Fitting a minibinder to ribosomal protein uS17

A protein surface that mixes acidic, basic and oily side chains poses an awkward chemical problem. A partner has to cover the nonpolar patches while leaving each nearby charge with water or a suitable neighbour. The strands of bacterial small ribosomal subunit protein uS17 present such a surface, and here a 90-residue helical minibinder is set against it. Every structure and every effect on binding described below comes from computer prediction, with nothing measured in a lab.

Target sequence: MEEQSKSGKKSFVGVVLSDKMDKTVVVSVESRKPHPKFKKFVKHRKKYKAHDEQNQCNAGDTVRIIESRPLSKEKHWVVTEILERAK

Starting binder: SEEEKEYKKLDKEVRRLIKEFFARMKSSLKKKRENGMSPKDVKAVKRVRISAFEDYLKENYPEKYEEAEGLDLDELADLAEDGEFDFDDD

Predicted structure:
Amino acid sequence: MEEQSKSGKKSFVGVVLSDKMDKTVVVSVESRKPHPKFKKFVKHRKKYKAHDEQNQCNAGDTVRIIESRPLSKEKHWVVTEILERAK
Amino acid sequence: SEEEKEYKKLDKEVRRLIKEFFARMKSSLKKKRENGMSPKDVKAVKRVRISAFEDYLKENYPEKYEEAEGLDLDELADLAEDGEFDFDDD
């Protein structure tokens, strides 16, 4: 899903690393940033805790997360779509 | 063509793995597009798959893959889609 479900809210696509928590998944999102000293991009990964109300995500799935109001101290993201299942 | 130069430095086995990976991914993503997945979402899935494949190469072929210093498979895939690179052209 594109980033326009709500104005100004960020969305990312990433891979589910962990689905062992109730209604919560850990998603790894990769970004590419230019390296200041090298003329190449450097890939950087960041982990996000996202809400999965239906417990539908499995480790390895490719999912979309969107920024939401804080659901807890560490959970500010919601899984909106599973783009691809690992299996 | 900078990515093309780095690709040609790779061991023949690693190049074959890359060629096979992109062929299978192209077919799979084409089906996702035909089944209604948006171009933006297909591009996002593509990036995730390429990243996972890079991890696979680093884990299983660390020395052979490192011969291509700074090879960016995302850029190589873009070049191939634009017709500016051919995996079969050695």

Each trial alters the parent sequence, meaning the best design up to that point, and is compared with it.

1. Q: What happens with A44S in the binder's third helix and E75D in its fifth? A: The pair is expected to make little difference, so the parent sequence stays. Serine rests against target V13 just as alanine does. The shorter acid at 75 turns a glancing contact with target R32 into a salt bridge, and binder R47 picks up target M1, but these additions bring no net gain.

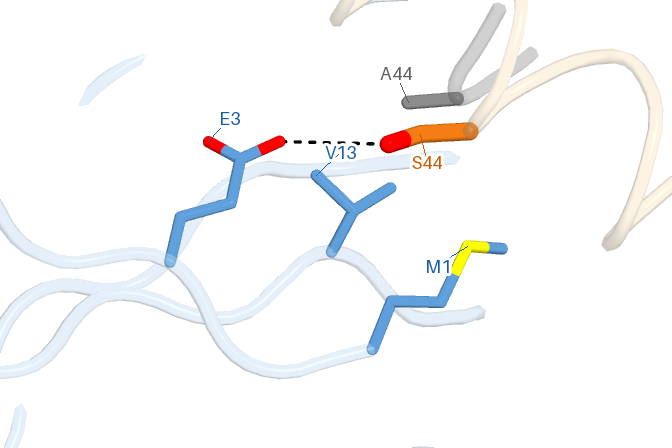
A44S beside target M1, E3 and V13, with the old side chain in gray, the new one in orange and target residues in blue. Dashes in these pictures mark polar contacts in a single prediction; some don't hold up in repeat predictions, and the text doesn't count them.

2. Q: How does R49H, in the third helix, affect the design? A: Predicted binding is essentially unchanged, and arginine is retained. Its salt bridge to target E84 gives way to a hydrogen bond and close packing from histidine. Elsewhere, binder M37 reaches target L83 while binder V48 leaves target T62. Histidine seems to be an adequate substitute because it still engages the glutamate.

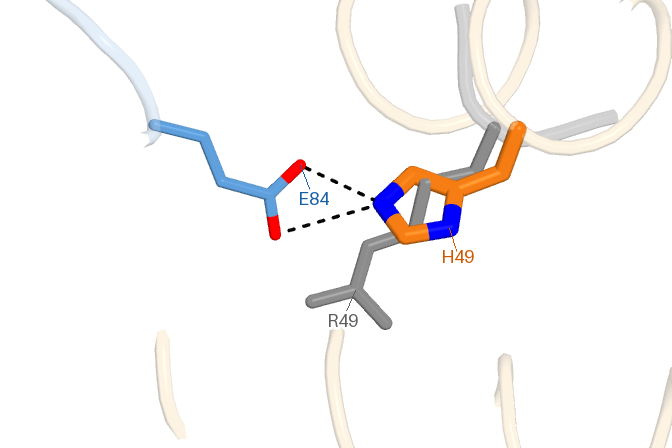
R49H shown with target E84.

3. Q: What does D41W do in the same helix? A: It is expected to hurt badly and is discarded. The aspartate forms a salt bridge with target R64, lies near target E81 and touches target L83. With tryptophan, the binder has no reliably predicted placement, so new contacts cannot be read. A large ring may simply be a poor fit among these charged neighbours.

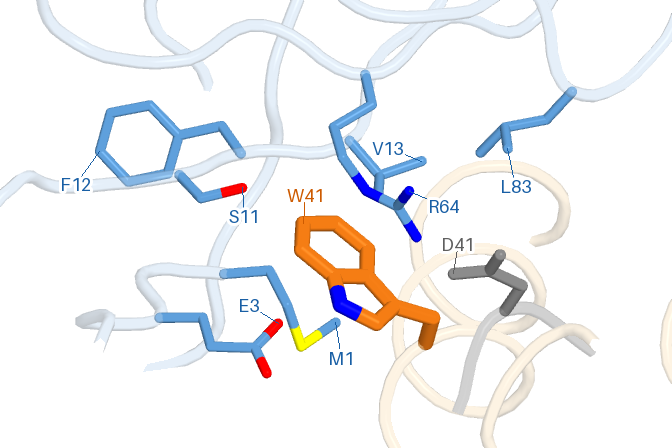
D41W with nearby target residues, including V13, R64 and L83.

4. Q: And A52K, further along the third helix? A: This change is expected to help, and it enters the parent sequence. Alanine makes no lasting contact here, whereas lysine lies against target V15 and hydrogen-bonds to the backbone of target G60. Binder K40 also meets target E3. Lysine probably suits the spot because its hydrocarbon stem can cover a valine while its amino group reaches a backbone carbonyl.

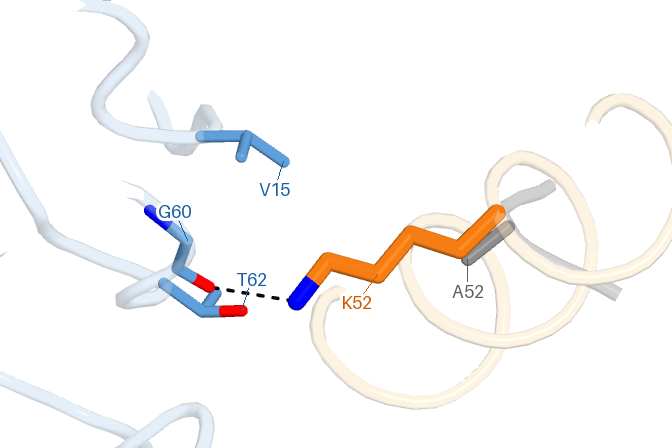
A52K with target V15, G60 and T62.

5. Q: What comes of combining V45S in the third helix with D72W in a binder loop? A: Together they are expected to hurt severely, and neither is kept. In the parent sequence, V45 touches target L83, and D72 forms salt bridges with target R32 and K43. The variant has no dependable docked arrangement. Losing nonpolar contact or losing charge pairing could be responsible, and the trial cannot separate them.

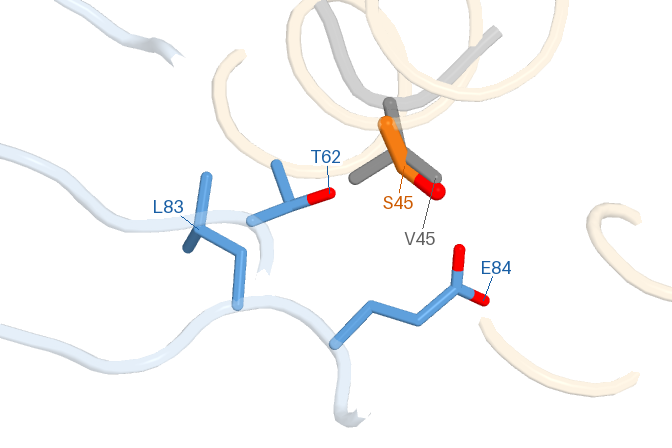
V45S, with the variant laid onto the earlier design's pose, near target T62, L83 and E84.

6. Q: How does the binder respond to D74E in the fifth helix? A: No real shift in binding is expected, so aspartate stays. It touches target R32, pairs with target K43 and sits near the like charge of target E30. The longer glutamate keeps the R32 contact and moves its salt bridge there too, which looks like an even exchange of partners.

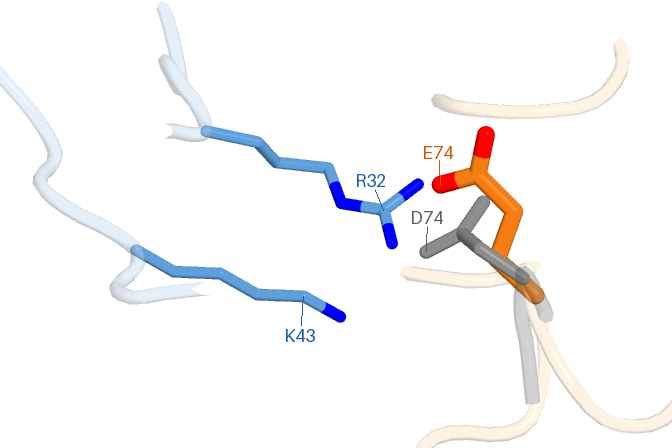
D74E with target R32 and K43.

7. Q: What is the effect of R47F in the third helix? A: Phenylalanine is expected to help and is carried forward. Arginine places a positive charge close to target R32, while the ring packs against target M1, E30 and R32. Relief of repulsion and better surface coverage plausibly both contribute. The interface also adjusts: binder K40 hydrogen-bonds to the backbone of target Q4, and binder K43 meets target M1. Some contacts lapse, including binder V48 with target V15 and binder D72 with target K43.

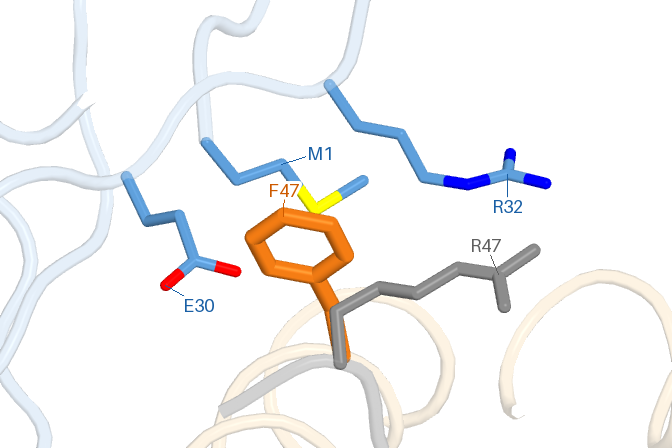
R47F with target M1, E30 and R32.

8. Q: What follows from E3Q in the binder's first helix together with D74Q in its fifth? A: The two are expected to help, and both join the parent sequence. Binder position 3 has no steady contact with the target in either form. Q74 still leans on target R32 but gives up the salt bridge to target K43, and binder S51 loses a hydrogen bond to target R45. These contacts do not explain the gain, and neither change can be credited alone.

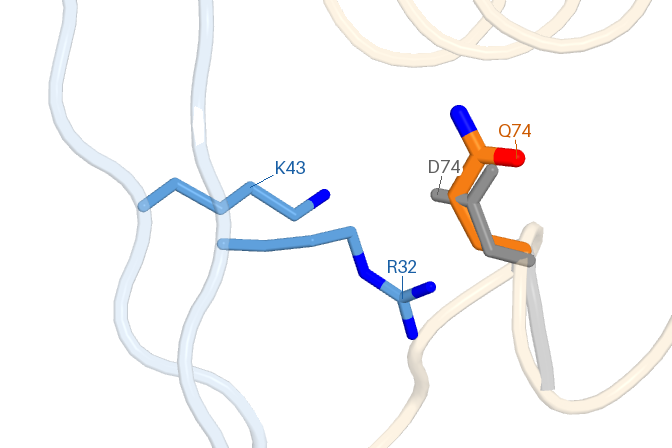
D74Q with target R32 and K43.

9. Q: How does R49S fare in the third helix? A: It is expected to hurt, so arginine remains. The salt bridge to target E84 disappears, and serine finds no lasting partner. New contacts from binder K32 to target E84 and binder V45 to target L83 do not compensate. Unlike histidine, serine is probably too short to reach the glutamate.

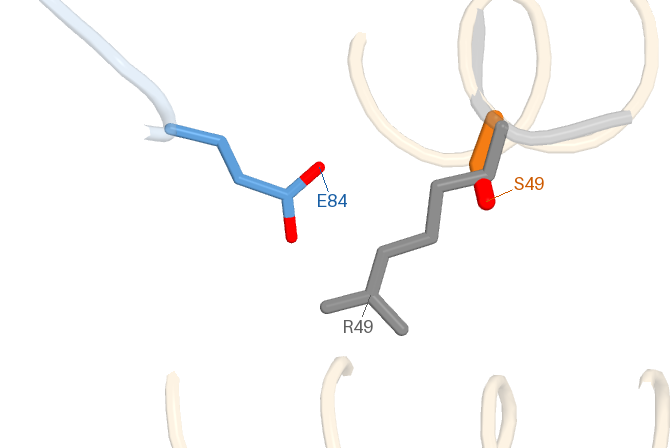
R49S shown with target E84.

10. Q: What does V48I bring to the third helix? A: Its predicted effect is negligible, and valine stays. Valine touches target T62, while isoleucine spreads across target V13, G14 and V15 as well. There appears to be room for the extra carbon, but touching more residues does not by itself improve a design.

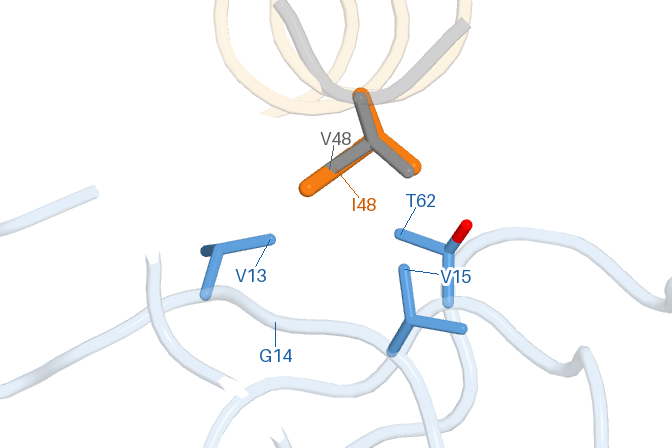
V48I with target V13, G14, V15 and T62.

11. Q: What about F47K in the third helix, paired with E69F in a loop? A: This combination is expected to hurt and is dropped. Lysine holds none of the ring's contacts with target M1, E30 and R32, and binder K43 also loses target M1. F69 settles against target K40, which the glutamate only grazes. Losing the ring at 47 is the likelier cause, given trial 7, although E69F is not tested alone.

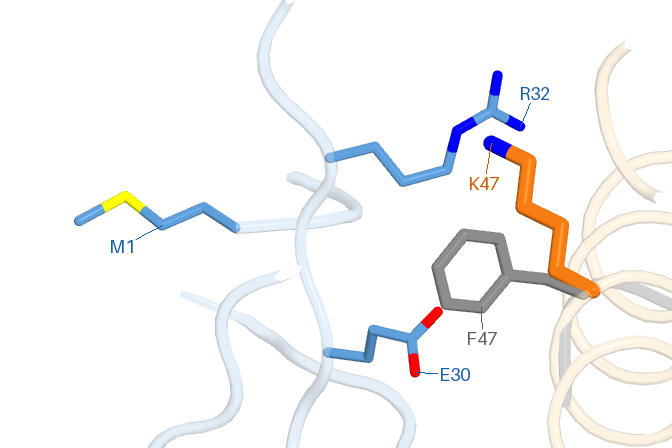
F47K with target M1, E30 and R32.

12. Q: Where does E54D, in the third helix, leave the design? A: About where it was in predicted binding, so the change is not adopted. Both acids form a salt bridge with target K43. Aspartate avoids the close approach to target E30, and binder S51 regains its hydrogen bond to target R45. Either length seems acceptable with the charge pair intact.

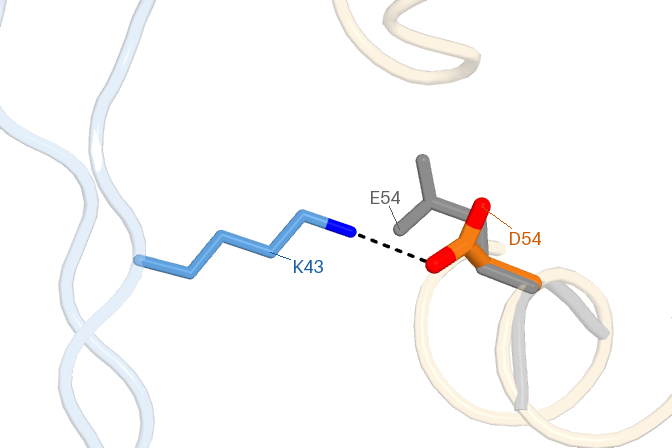
E54D shown with target K43.

13. Q: What happens when the binder's loop carries D72V? A: Valine is expected to hurt and is set aside. Aspartate pairs with target R32 and packs against target F41, while valine keeps neither contact. Binder E54 picks up a salt bridge to R32 without rescuing the result. An acid appears to suit this loop position, which also fits the outcome of the pair containing D72W.

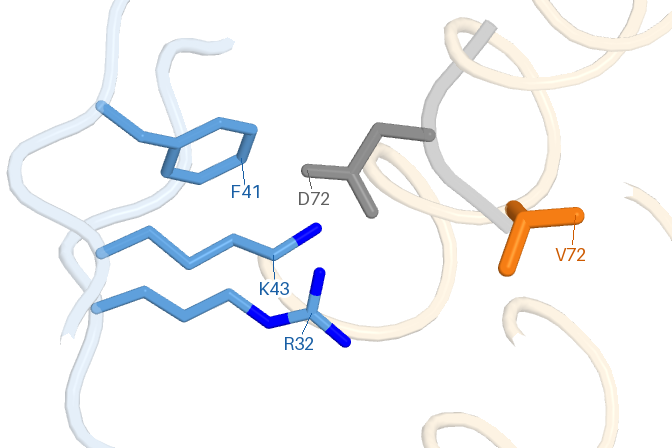
D72V with target R32, F41 and K43.

14. Q: How does R49E play out in the third helix? A: The change is expected to hurt greatly, and the parent sequence stands. A salt bridge with target E84 becomes a meeting of two negative charges. The results at this position now suggest an order: arginine and histidine engage the glutamate, serine leaves it unpartnered, and another glutamate repels it.

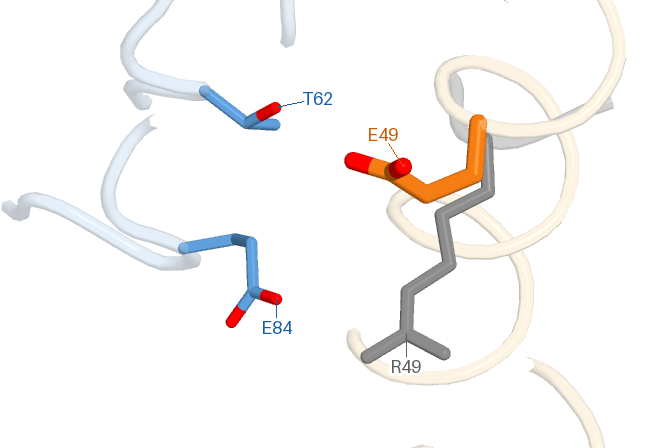
R49E with target T62 and E84.

15. Q: What does E75A do in the fifth helix? A: It is expected to neither help nor hurt, and glutamate is kept. Packing against target F41 dwindles to a faint touch, while binder E54 gains a salt bridge to target R32. Either the F41 contact from this position is worth little or the new pairing offsets its loss.

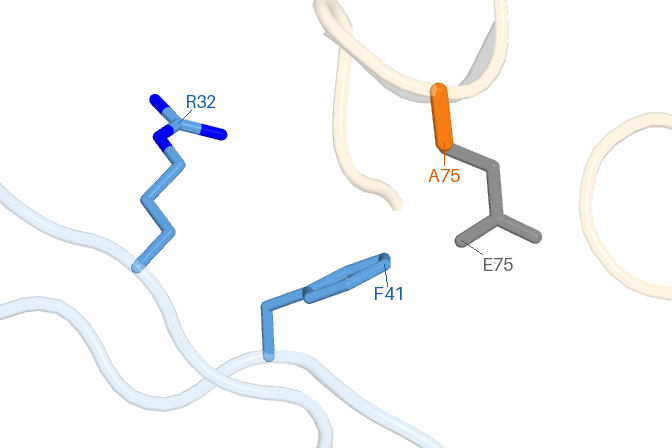
E75A with target R32 and F41.

16. Q: What is the result of D41N in the third helix? A: Predicted binding holds level, and aspartate stays. Asparagine replaces the salt bridge to target R64 with a hydrogen bond, turns the like-charge approach to target E81 into another, and still touches target L83. Set beside tryptophan, this suggests that compact size and polarity matter more here than charge.

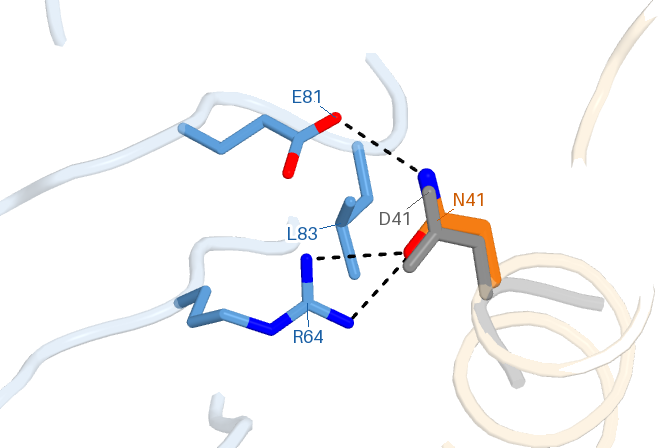
D41N with target R64, E81 and L83.

17. Q: How do V48T and D55T, both in the third helix, work together? A: They are expected to hurt, and neither is carried forward. T48 still touches target T62 but puts a hydroxyl where valine has a methyl group. T55 offers target R45 a hydrogen bond in place of a salt bridge. Either change could account for the decline.

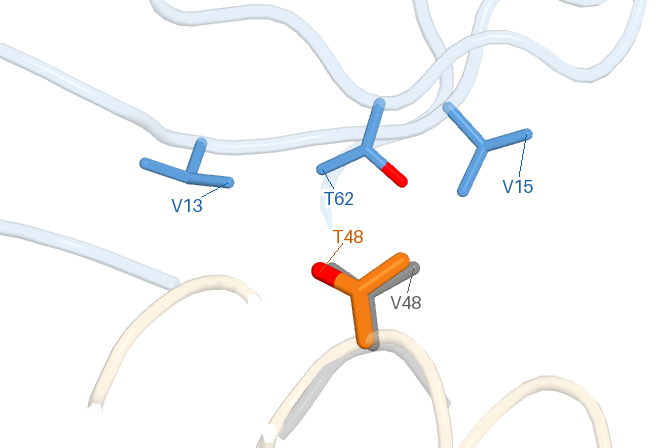
V48T with target V13, V15 and T62.

The best design overall is the parent sequence established in trial 8, carrying E3Q, R47F, A52K and D74Q. It is predicted to bind far better than the starting binder, and its interface is modelled with confidence.

Final binder: SEQEKEYKKLDKEVRRLIKEFFARMKSSLKKKRENGMSPKDVKAVKFVRISKFEDYLKENYPEKYEEAEGLDLQELADLAEDGEFDFDDD

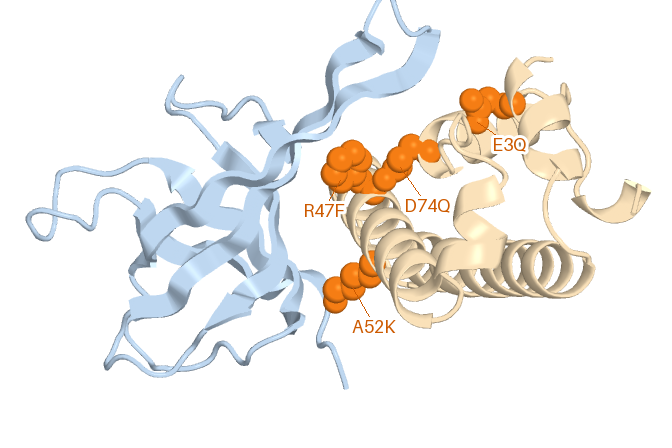
The final complex, with the target in pale blue, the binder in pale orange and side chains that differ from the start as orange spheres.

What does this target want from a binder? The predictions favor an interface carried mainly by the third helix. They prefer an aromatic ring at binder position 47, over target M1, E30 and R32, and a lysine at 52 that reaches target V15 and the G60 backbone. Position 49 does best with arginine or histidine facing target E84, and position 41 with a compact aspartate or asparagine beside target R64. In the neighbouring loop, they favor an acid at 72 for target R32.

Valine or isoleucine serves at binder position 48, and either acid at 54 pairs with target K43. The support for V45, D55 and the glutamines at 3 and 74 is less direct, since it comes from paired changes. Position 75 is forgiving. The predictions argue against tryptophan at 41, a positive charge in place of the ring at 47, valine at 72, and serine or especially glutamate at 49.